Reading an antibody interface with a DUF1653 protein

The target is a bacterial DUF1653 domain-containing protein. Its site combines short stretches of strand with neighbouring loops, offering charged side chains, exposed backbone and hydrophobic patches.

Target sequence: MSDAEPKVIQKGTYRHSKTGNLYEVIGVALHSETSEQLVVYRPLYDTKYELFVRPYDMFTQAVELNGETRPRFEYVVEAGVQ

Starting antibody Fv: VH: QVQLQQSGPRLVRPSQTLSLTCAISGDSVTNTSARWSWIRQSPSRGLEWLGRTYYHKTWFNDYAVSVKSRITVNPDTSRNQFTLQLNSVTPEDTALYYCARLNAELLAFDIWGQGTLVTVSS VL: QSALTQPASVSGSPGQSITISCTGTSSDPDLLDDVSWYQQHPDKAPKVLLYEVSKRHSGVSSRFSGSKSGNTASLTISGLQAEDQADYHCSSFDSSTDLVFGGGTKLTVL

Modelled complex:
């Protein structure tokens, strides 16, 4: 069992900064066999699998896009709908 | 059977706005698995992606850096179509313009319109 | 100018195998993660052949295969046929949200 502090992530809609694909982040799970902490997320497009997982550090990593450092997955704040 | 049907003028004067329309049948412009895109082709530049619009709870746009200051791609849900507006055109914007669907799962353009040759000339 | 470089032309005889390369020239380390390939016959729109480097789109012959190694993605056409004569384009995502295409390769079947 890992003694590491549980990692925290903002739940909600994220956009892949390179492809524009959208995902619903559900939370962080512990892999019970390896103790790796994994972000659990749902693709918001038609695909074979309901849920994806990715190591926390890989999900939260920053990338360089057009000379700017940006998150690989960007949190999306929903605008008001009228 | 998804189809994309393009329409719009084939001759545009320099400094004016190029406007094209892409009508969608067999799919919805609000399909969350689609990214509705414009691509152009010329002998000197080959295929060149211009931008896209797509929907999930709200509308998103991404534009190619080279045209970002001049381009708008808009959905029209009532007519199930999307449009290209490219401002301040020059003869270098002369090209064969395609609309296309980027399939979000494939990350590839799986459906293309028939193409519209647009000439920018005095 | 394009982040993806293709040879301008390749040729082969019926029944041979040919390979078309698509080489990354940008500093984006992820440039070739999601390479797709398109076939374009004269006066026609492109048609997707492969996605995710090596996966065939529905209805595409198993004669078309894809791979990548290092900074180069490759499309291989085995058992070359006359109807394979066309332009071939590679595509991927570059650094930003930009989609990029290679310059295209004209395949001549001799």
């Amino acid at each position: 069992m890992s003694d590491a502090e549980p990692k925290v992530i903002q739940k909600g809609t994220y956009r892949h900064s390179k492809t524009g694909n959208l995902y619903e982040v559900i939370g962080v799970a512990l892999h019970s066999e390896t103790s790796e902490q994994l972000v659990v997320y749902r693709p918001l497009y038609d695909t074979k699998y309901e849920l994806f997982v990715r190591p926390y550090d890989m999900f939260t990593q920053a990338v360089e896009l057009n000379g700017e450092t940006r998150p690989r997955f960007e949190y999306v704040v929903e605008a008001g709908v009228q | 059977q998804v189809q994309l049907q393009q329409s719009g003028p084939r001759l545009v004067r320099p400094s004016q706005t190029l406007s094209l329309t892409c009508a969608i049948s067999g799919d919805s412009v609000t399909n969350t698995s689609a990214r509705w895109s414009w691509i152009r082709q010329s002998p000197s530049r080959g295929l060149e992606w211009l931008g896209r619009t797509y929907y999930h709870k709200t509308w998103f746009n991404d534009y190619a850096v080279s045209v970002k200051s001049r381009i708008t791609v808009n959905p029209d849900t009532s007519r199930n179509q999307f449009t290209l507006q490219l401002n301040s055109v020059t003869p270098e914007d002369t090209a064969l313009y395609y609309c296309a669907r980027l399939n979000a799962e494939l990350l590839a353009f799986d459906i293309w319109g028939q193409g519209t040759l647009v000439t920018v000339s005095s | 100018q394009s982040a993806l470089t293709q040879p301008a032309s390749v040729s082969g005889s019926p029944g041979q195998s040919i390979t078309i390369s698509c080489t990354g020239t940008s500093s984006d380390p992820d440039l070739l993660d999601d390479v797709s390939w398109y076939q374009q016959h004269p006066d026609k729109a492109p048609k997707v052949l492969l996605y995710e480097v090596s996966k065939r789109h529905s209805g595409v012959s198993s004669r078309f295969s894809g791979s990548k190694s290092g900074n180069t993605a490759s499309l291989t056409i085995s058992g070359l046929q006359a109807e394979d004569q066309a332009d071939y384009h590679c595509s991927s995502f570059d650094s930003s949200t930009d989609l990029v295409f290679g310059g295209g390769t004209k395949l001549t079947v001799l």

Every structure and every effect on binding here is a computational prediction, not a measurement. Numbering is sequential along each chain. Antibody residues are marked heavy or light; unmarked residues are the target's. Each design mutates the incumbent, the best so far.

Problem. Heavy Ser33 contacts Tyr45 and Asp46, while heavy Tyr54 hydrogen-bonds to Arg15 and Gly20. Can you tell whether heavy S33F with heavy Y54H improves or worsens binding?

Solution. It greatly worsens predicted binding. No reliable pose emerges, so contacts cannot explain the loss.

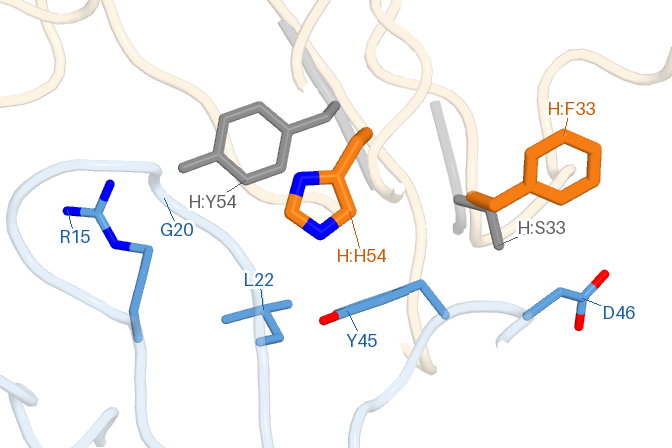
Heavy S33F and Y54H near Arg15, Gly20, Tyr45 and Asp46, with old side chains gray, new ones orange and target residues blue. Dashes in these pictures mark polar contacts in a single prediction; the description keeps to bonds found in a majority of the models.

Problem. Heavy Arg52 hydrogen-bonds to the Thr19 backbone but sits near Arg15, another positive charge. Heavy Thr58 has no lasting contact. Is a design with heavy R52T and T58Q worse at binding than the incumbent?

Solution. No, it is predicted to be better, and becomes the incumbent. Heavy Thr52 leaves the target, while heavy Gln58 hydrogen-bonds to the Ala79 backbone. Relieved repulsion or glutamine's longer reach may help.

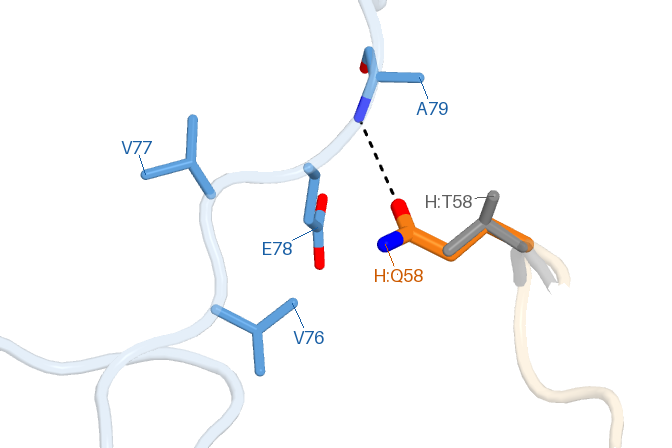
Heavy T58Q beside Val76, Val77, Glu78 and Ala79.

Problem. Heavy Tyr54 touches Arg15, Gly20 and Leu22; heavy Ala104 meets Asn21 and Tyr45; light Ser96 hydrogen-bonds to Asn66. With heavy Y54E, heavy A104F and light S96Y, does the antibody bind less well?

Solution. Yes, far less well by prediction, with no trustworthy pose. Two new rings might crowd the interface, but that is conjecture.

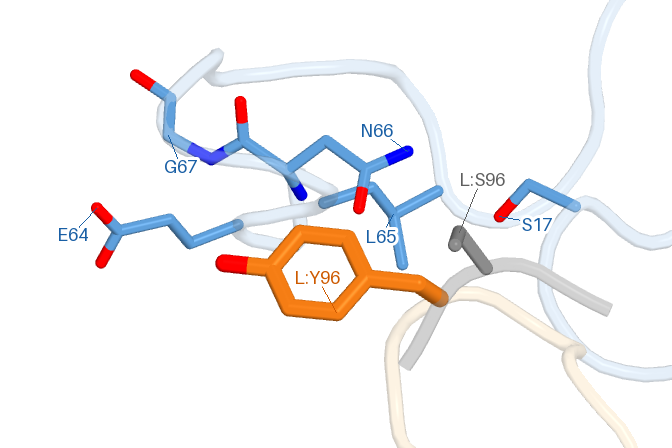
Light S96Y, overlaid on the earlier pose, near Ser17, Leu65 and Asn66.

Problem. Heavy Arg35, in CDR-H1, contacts Thr19, Gly20 and Asn21, and light Ser96 still bonds to Asn66. Does heavy R35K with light S96G reduce binding?

Solution. No, predicted binding increases, and both mutations stay. Heavy Lys35 keeps the hydrogen bonds to Thr19 and Asn21, while the backbones of light Gly96 and light Asp94 bond to Lys18. Glycine may let CDR-L3 settle differently, or the slimmer lysine may fit better.

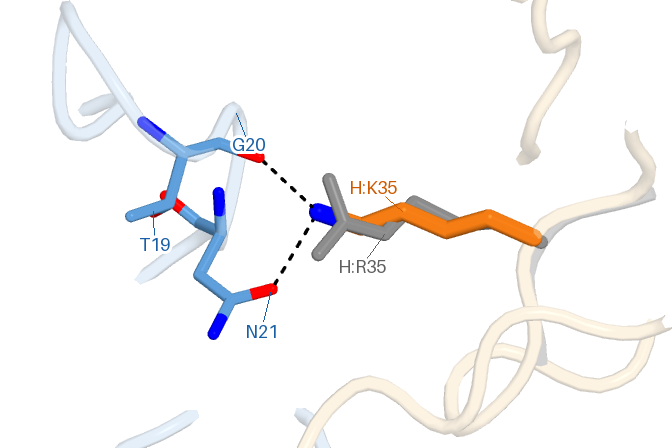
Heavy R35K beside Thr19, Gly20 and Asn21.

Problem. Heavy Thr52, heavy Leu102 and light Asp98 all lack stable target contacts. In which direction do heavy T52R, heavy L102M and light D98L push binding?

Solution. Upward, in the prediction, and all three carry forward. Light Leu98 nestles against Lys18 and Leu65, heavy Arg52 bonds to the Lys18 and Thr19 backbone, and heavy Met102 remains unengaged. The new hydrophobic packing and hydrogen bonds plausibly outweigh repulsion from Arg15, so the earlier removal of this arginine may not have been what helped.

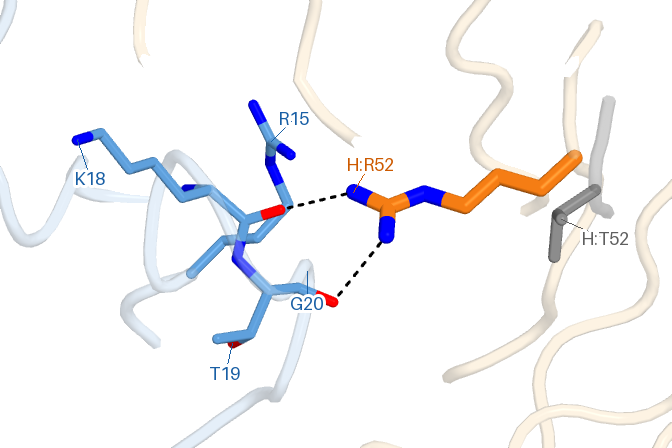
Heavy T52R near Arg15, Lys18 and Thr19.

Problem. Heavy Ala104 bonds to Asn21 and rests on Tyr45; light Ser95 shares a backbone hydrogen bond with Asn66. Does heavy A104Q with light S95F improve or worsen binding?

Solution. It worsens computed binding. Heavy Gln104 keeps both contacts, but light Phe95 trades its bond for packing against Glu64, making that lost bond the likelier cost.

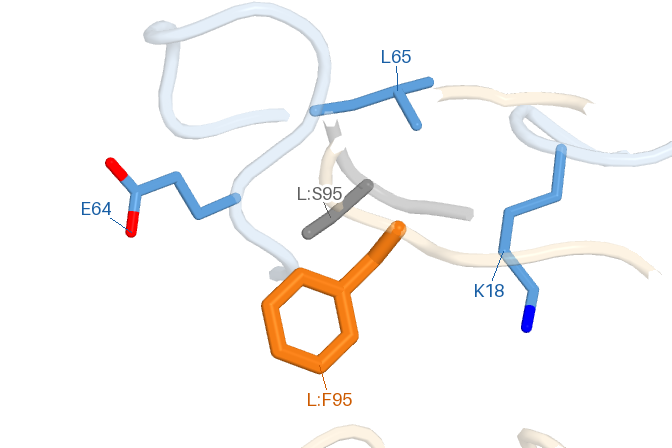
Light S95F near Lys18, Glu64 and Leu65.

Problem. Heavy Lys35 meets Gly20 and Asn21, heavy His56 lies against Leu22 and Leu44, and light Asp94 grazes Leu65. Is a design with heavy K35R, heavy H56Y and light D94I worse than the incumbent?

Solution. Yes, it is predicted to be far worse. Heavy Arg35 retains Asn21 and heavy Tyr56 both leucines, but light Ile94 finds no partner. Light Ser95 loses its Asn66 bond and light Leu98 loses Lys18, suggesting a disturbed CDR-L3.

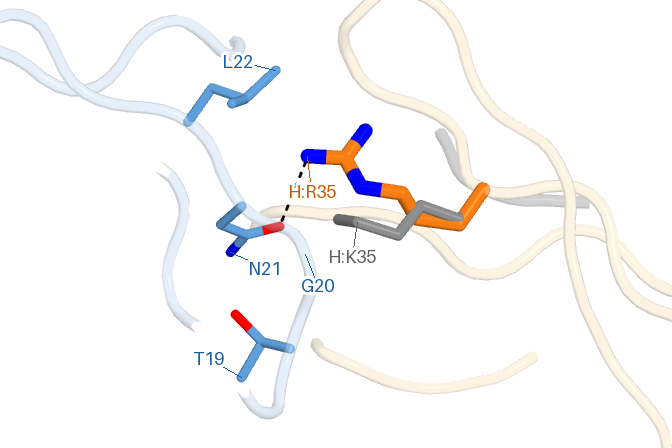
Heavy K35R with Thr19, Gly20, Asn21 and Leu22.

Problem. Heavy Tyr54 hydrogen-bonds to Arg15 and leans on it and Gly20; light Thr97 only brushes Asn66. With heavy Y54Q and light T97Q, does the antibody bind less well?

Solution. No, about as well by prediction, and the incumbent stays. Heavy Gln54 bonds to Arg15 and the Gly20 backbone, apparently standing in for tyrosine. Light Gln97 remains peripheral.

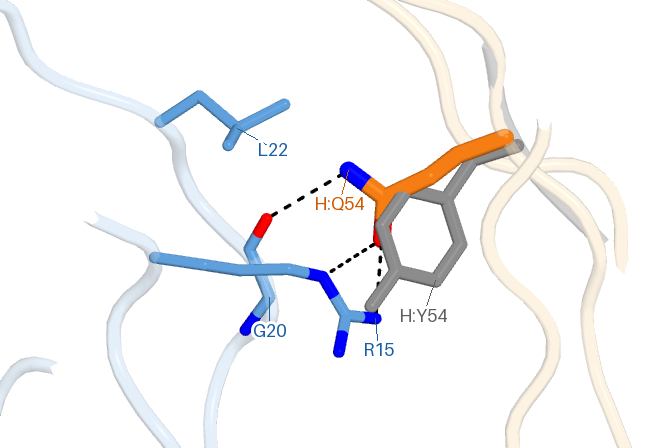
Heavy Y54Q beside Arg15, Gly20 and Leu22.

Problem. Heavy Arg52 bonds to the Lys18 and Thr19 backbone, heavy Leu107 covers Thr19, and light Ser95 pairs with Asn66. Do heavy R52Q, heavy L107R and light S95P reduce binding?

Solution. Yes, modelled binding falls sharply. Heavy Arg107 still touches Thr19, but heavy Gln52 disengages, and light Pro95 rests on Leu65 without the Asn66 bond. Proline restricts the backbone and lacks an amide hydrogen; the bonds lost from both chains probably contribute.

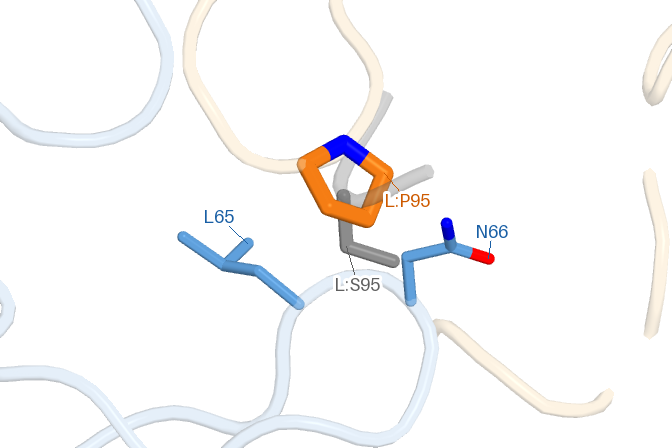
Light S95P near Leu65 and Asn66, with the old binder overlaid on the new pose.

Problem. Heavy Lys35 reaches Gly20 and Asn21, and light Leu98 sits against Lys18 and Leu65. Which way do heavy K35S and light L98Q push binding?

Solution. Downward, as computed. Neither replacement holds a contact. Serine is probably too short, and glutamine too polar for leucine's patch.

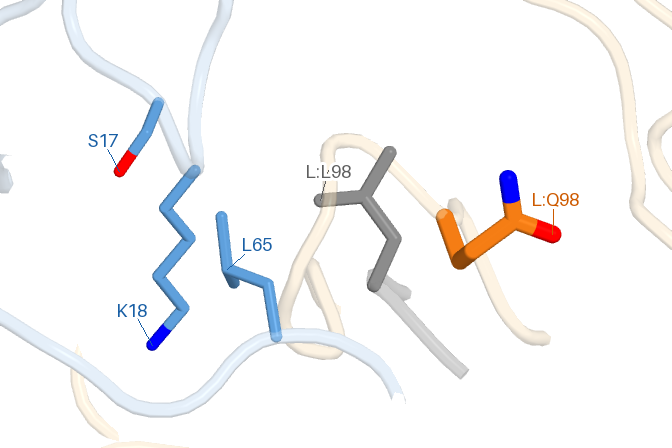
Light L98Q near Ser17, Lys18 and Leu65.

Problem. Heavy His56 touches Leu22 and Leu44, light Ser95 bonds to Asn66, and light Leu98 meets Lys18 and Leu65. Can you tell whether heavy H56F with light S95A and L98Q improves or worsens binding?

Solution. It worsens predicted binding. Heavy Phe56 keeps both leucines, but light Ala95 swaps the Asn66 bond for contact with Leu65, and light Gln98 again disengages. Suspicion falls on the light mutations.

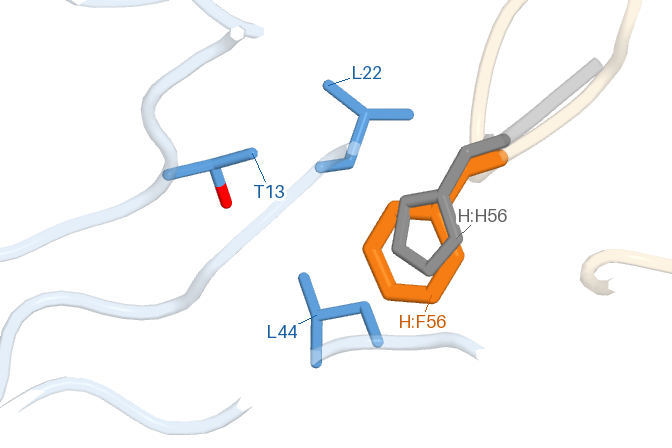
Heavy H56F beside Thr13, Leu22 and Leu44.

Problem. Heavy Gln58 now only skims Val76, Val77 and Ala79, while light Phe93 covers Lys18 and Thr19. Is a design with heavy Q58L and light F93L worse than the incumbent?

Solution. Yes, it is expected to bind worse. Heavy Leu58 stays marginal, and light Leu93 keeps only Thr19. The smaller side chain may be unable to span both residues.

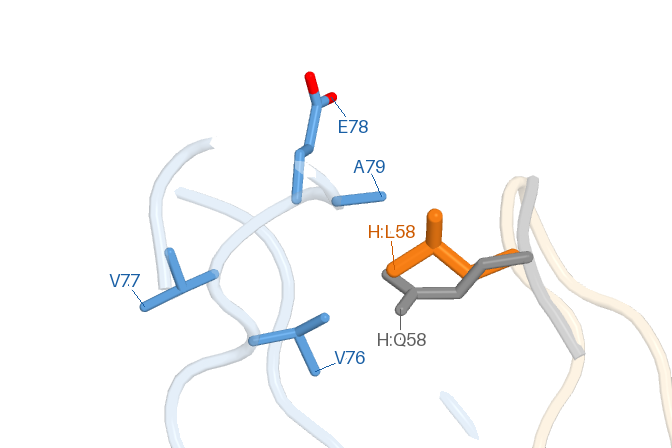
Heavy Q58L near Val76, Val77, Glu78 and Ala79.

Problem. Heavy Lys35 contacts Gly20 and Asn21; heavy Glu105, in CDR-H3, lies against Tyr45 and bonds to Thr47. With heavy K35Q and E105G, does the antibody bind less well?

Solution. No, predicted binding is comparable, and the incumbent remains. Heavy Gln35 bonds to Asn21 and the Thr19 backbone, suggesting that polar reach matters more than charge. Heavy Gly105 merely grazes Tyr45 and Asp46, so the glutamate is either dispensable or compensated for.

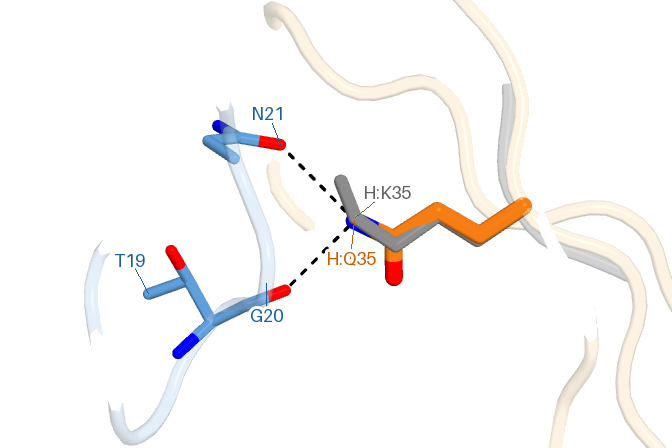
Heavy K35Q beside Thr19, Gly20 and Asn21.

Problem. Heavy Leu107 and light Phe93 both press against Thr19, and the ring also meets Lys18. Does heavy L107S with light F93M reduce binding?

Solution. Yes, computed binding drops. Light Met93 preserves both contacts, whereas heavy Ser107 loses Thr19. Uncovering that threonine is the likely cost.

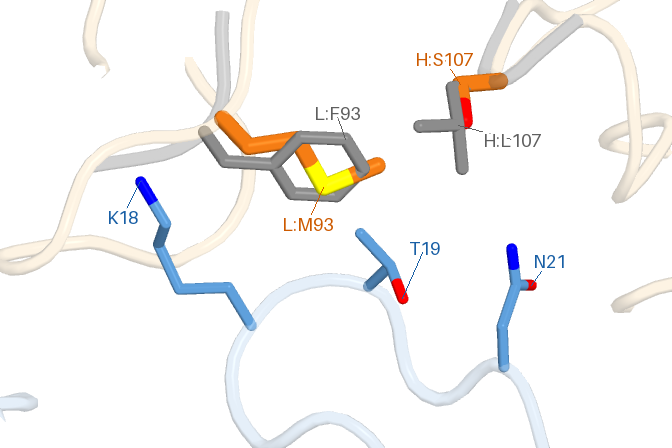
Light F93M and heavy L107S around Lys18, Thr19 and Asn21.

Problem. Heavy Lys35 touches Gly20 and Asn21, and heavy Leu107 touches Thr19. In which direction do heavy K35R and L107N push binding?

Solution. Downward, by prediction. Yet heavy Arg35 engages all three residues and heavy Asn107 still meets Thr19, so the contacts do not explain the decline.

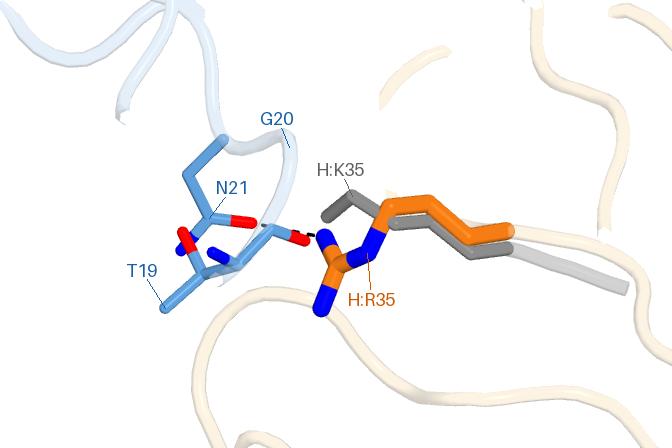
Heavy K35R near Thr19, Gly20 and Asn21.

Problem. Heavy Ser33 fits against Tyr45 and bonds to the Asp46 backbone; heavy His56 spans Leu22 and Leu44. Do heavy S33K and H56I improve or worsen binding?

Solution. They greatly worsen modelled binding. Heavy Lys33 gains a salt bridge to Asp46 but loses Tyr45 and the backbone bond, and heavy Ile56 loses Leu44. A charge pair apparently cannot repay the lost fit.

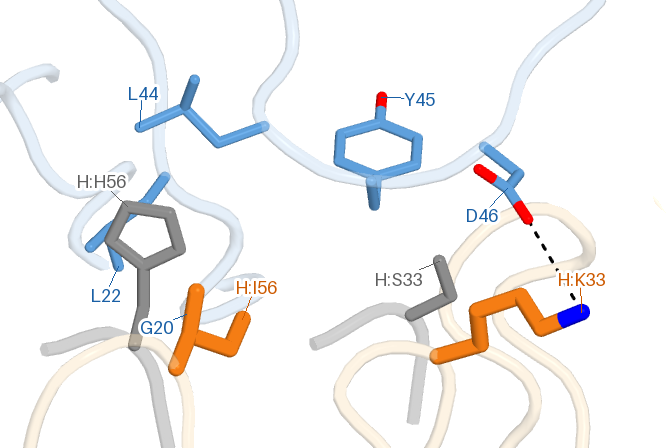
Heavy H56I and S33K near Leu22, Leu44, Tyr45 and Asp46.

The best design overall is the fifth, predicted to bind far better than the start. It carries heavy R35K, T58Q and L102M and light S96G and D98L, with heavy Arg52 restored.

Final sequence: VH: QVQLQQSGPRLVRPSQTLSLTCAISGDSVTNTSAKWSWIRQSPSRGLEWLGRTYYHKQWFNDYAVSVKSRITVNPDTSRNQFTLQLNSVTPEDTALYYCARMNAELLAFDIWGQGTLVTVSS VL: QSALTQPASVSGSPGQSITISCTGTSSDPDLLDDVSWYQQHPDKAPKVLLYEVSKRHSGVSSRFSGSKSGNTASLTISGLQAEDQADYHCSSFDSGTLLVFGGGTKLTVL

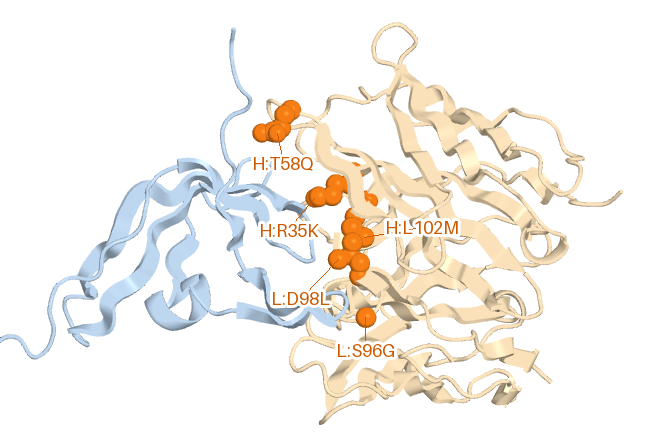
The final complex, with the target pale blue, the binder pale orange and side chains that differ from the start as orange spheres.

What does this target want? Mutations always come in groups here, so each preference is an inference. The predictions favor surrounding the stretch from Lys18 to Asn21 with hydrogen bonds and hydrophobic cover. That means lysine or perhaps glutamine at heavy 35, arginine at heavy 52 in this setting, leucines at heavy 107 and light 98, and phenylalanine at light 93. Light Asp28 and Asp30 pair with Lys18, as heavy Asp62 does with Arg15.

Around that centre, they favor small serines at heavy 33 and light 95, bonding to the backbone of Asp46 and Asn66 respectively, with flexible glycine at light 96. Heavy 54 suits a hydrogen-bonding partner for Arg15, tyrosine or glutamine, and heavy 56 suits histidine across Leu22 and Leu44. They disfavor designs that add bulk at heavy 33 or 104, put polar side chains at heavy 107 or light 98, or give up the backbone bond to Asn66.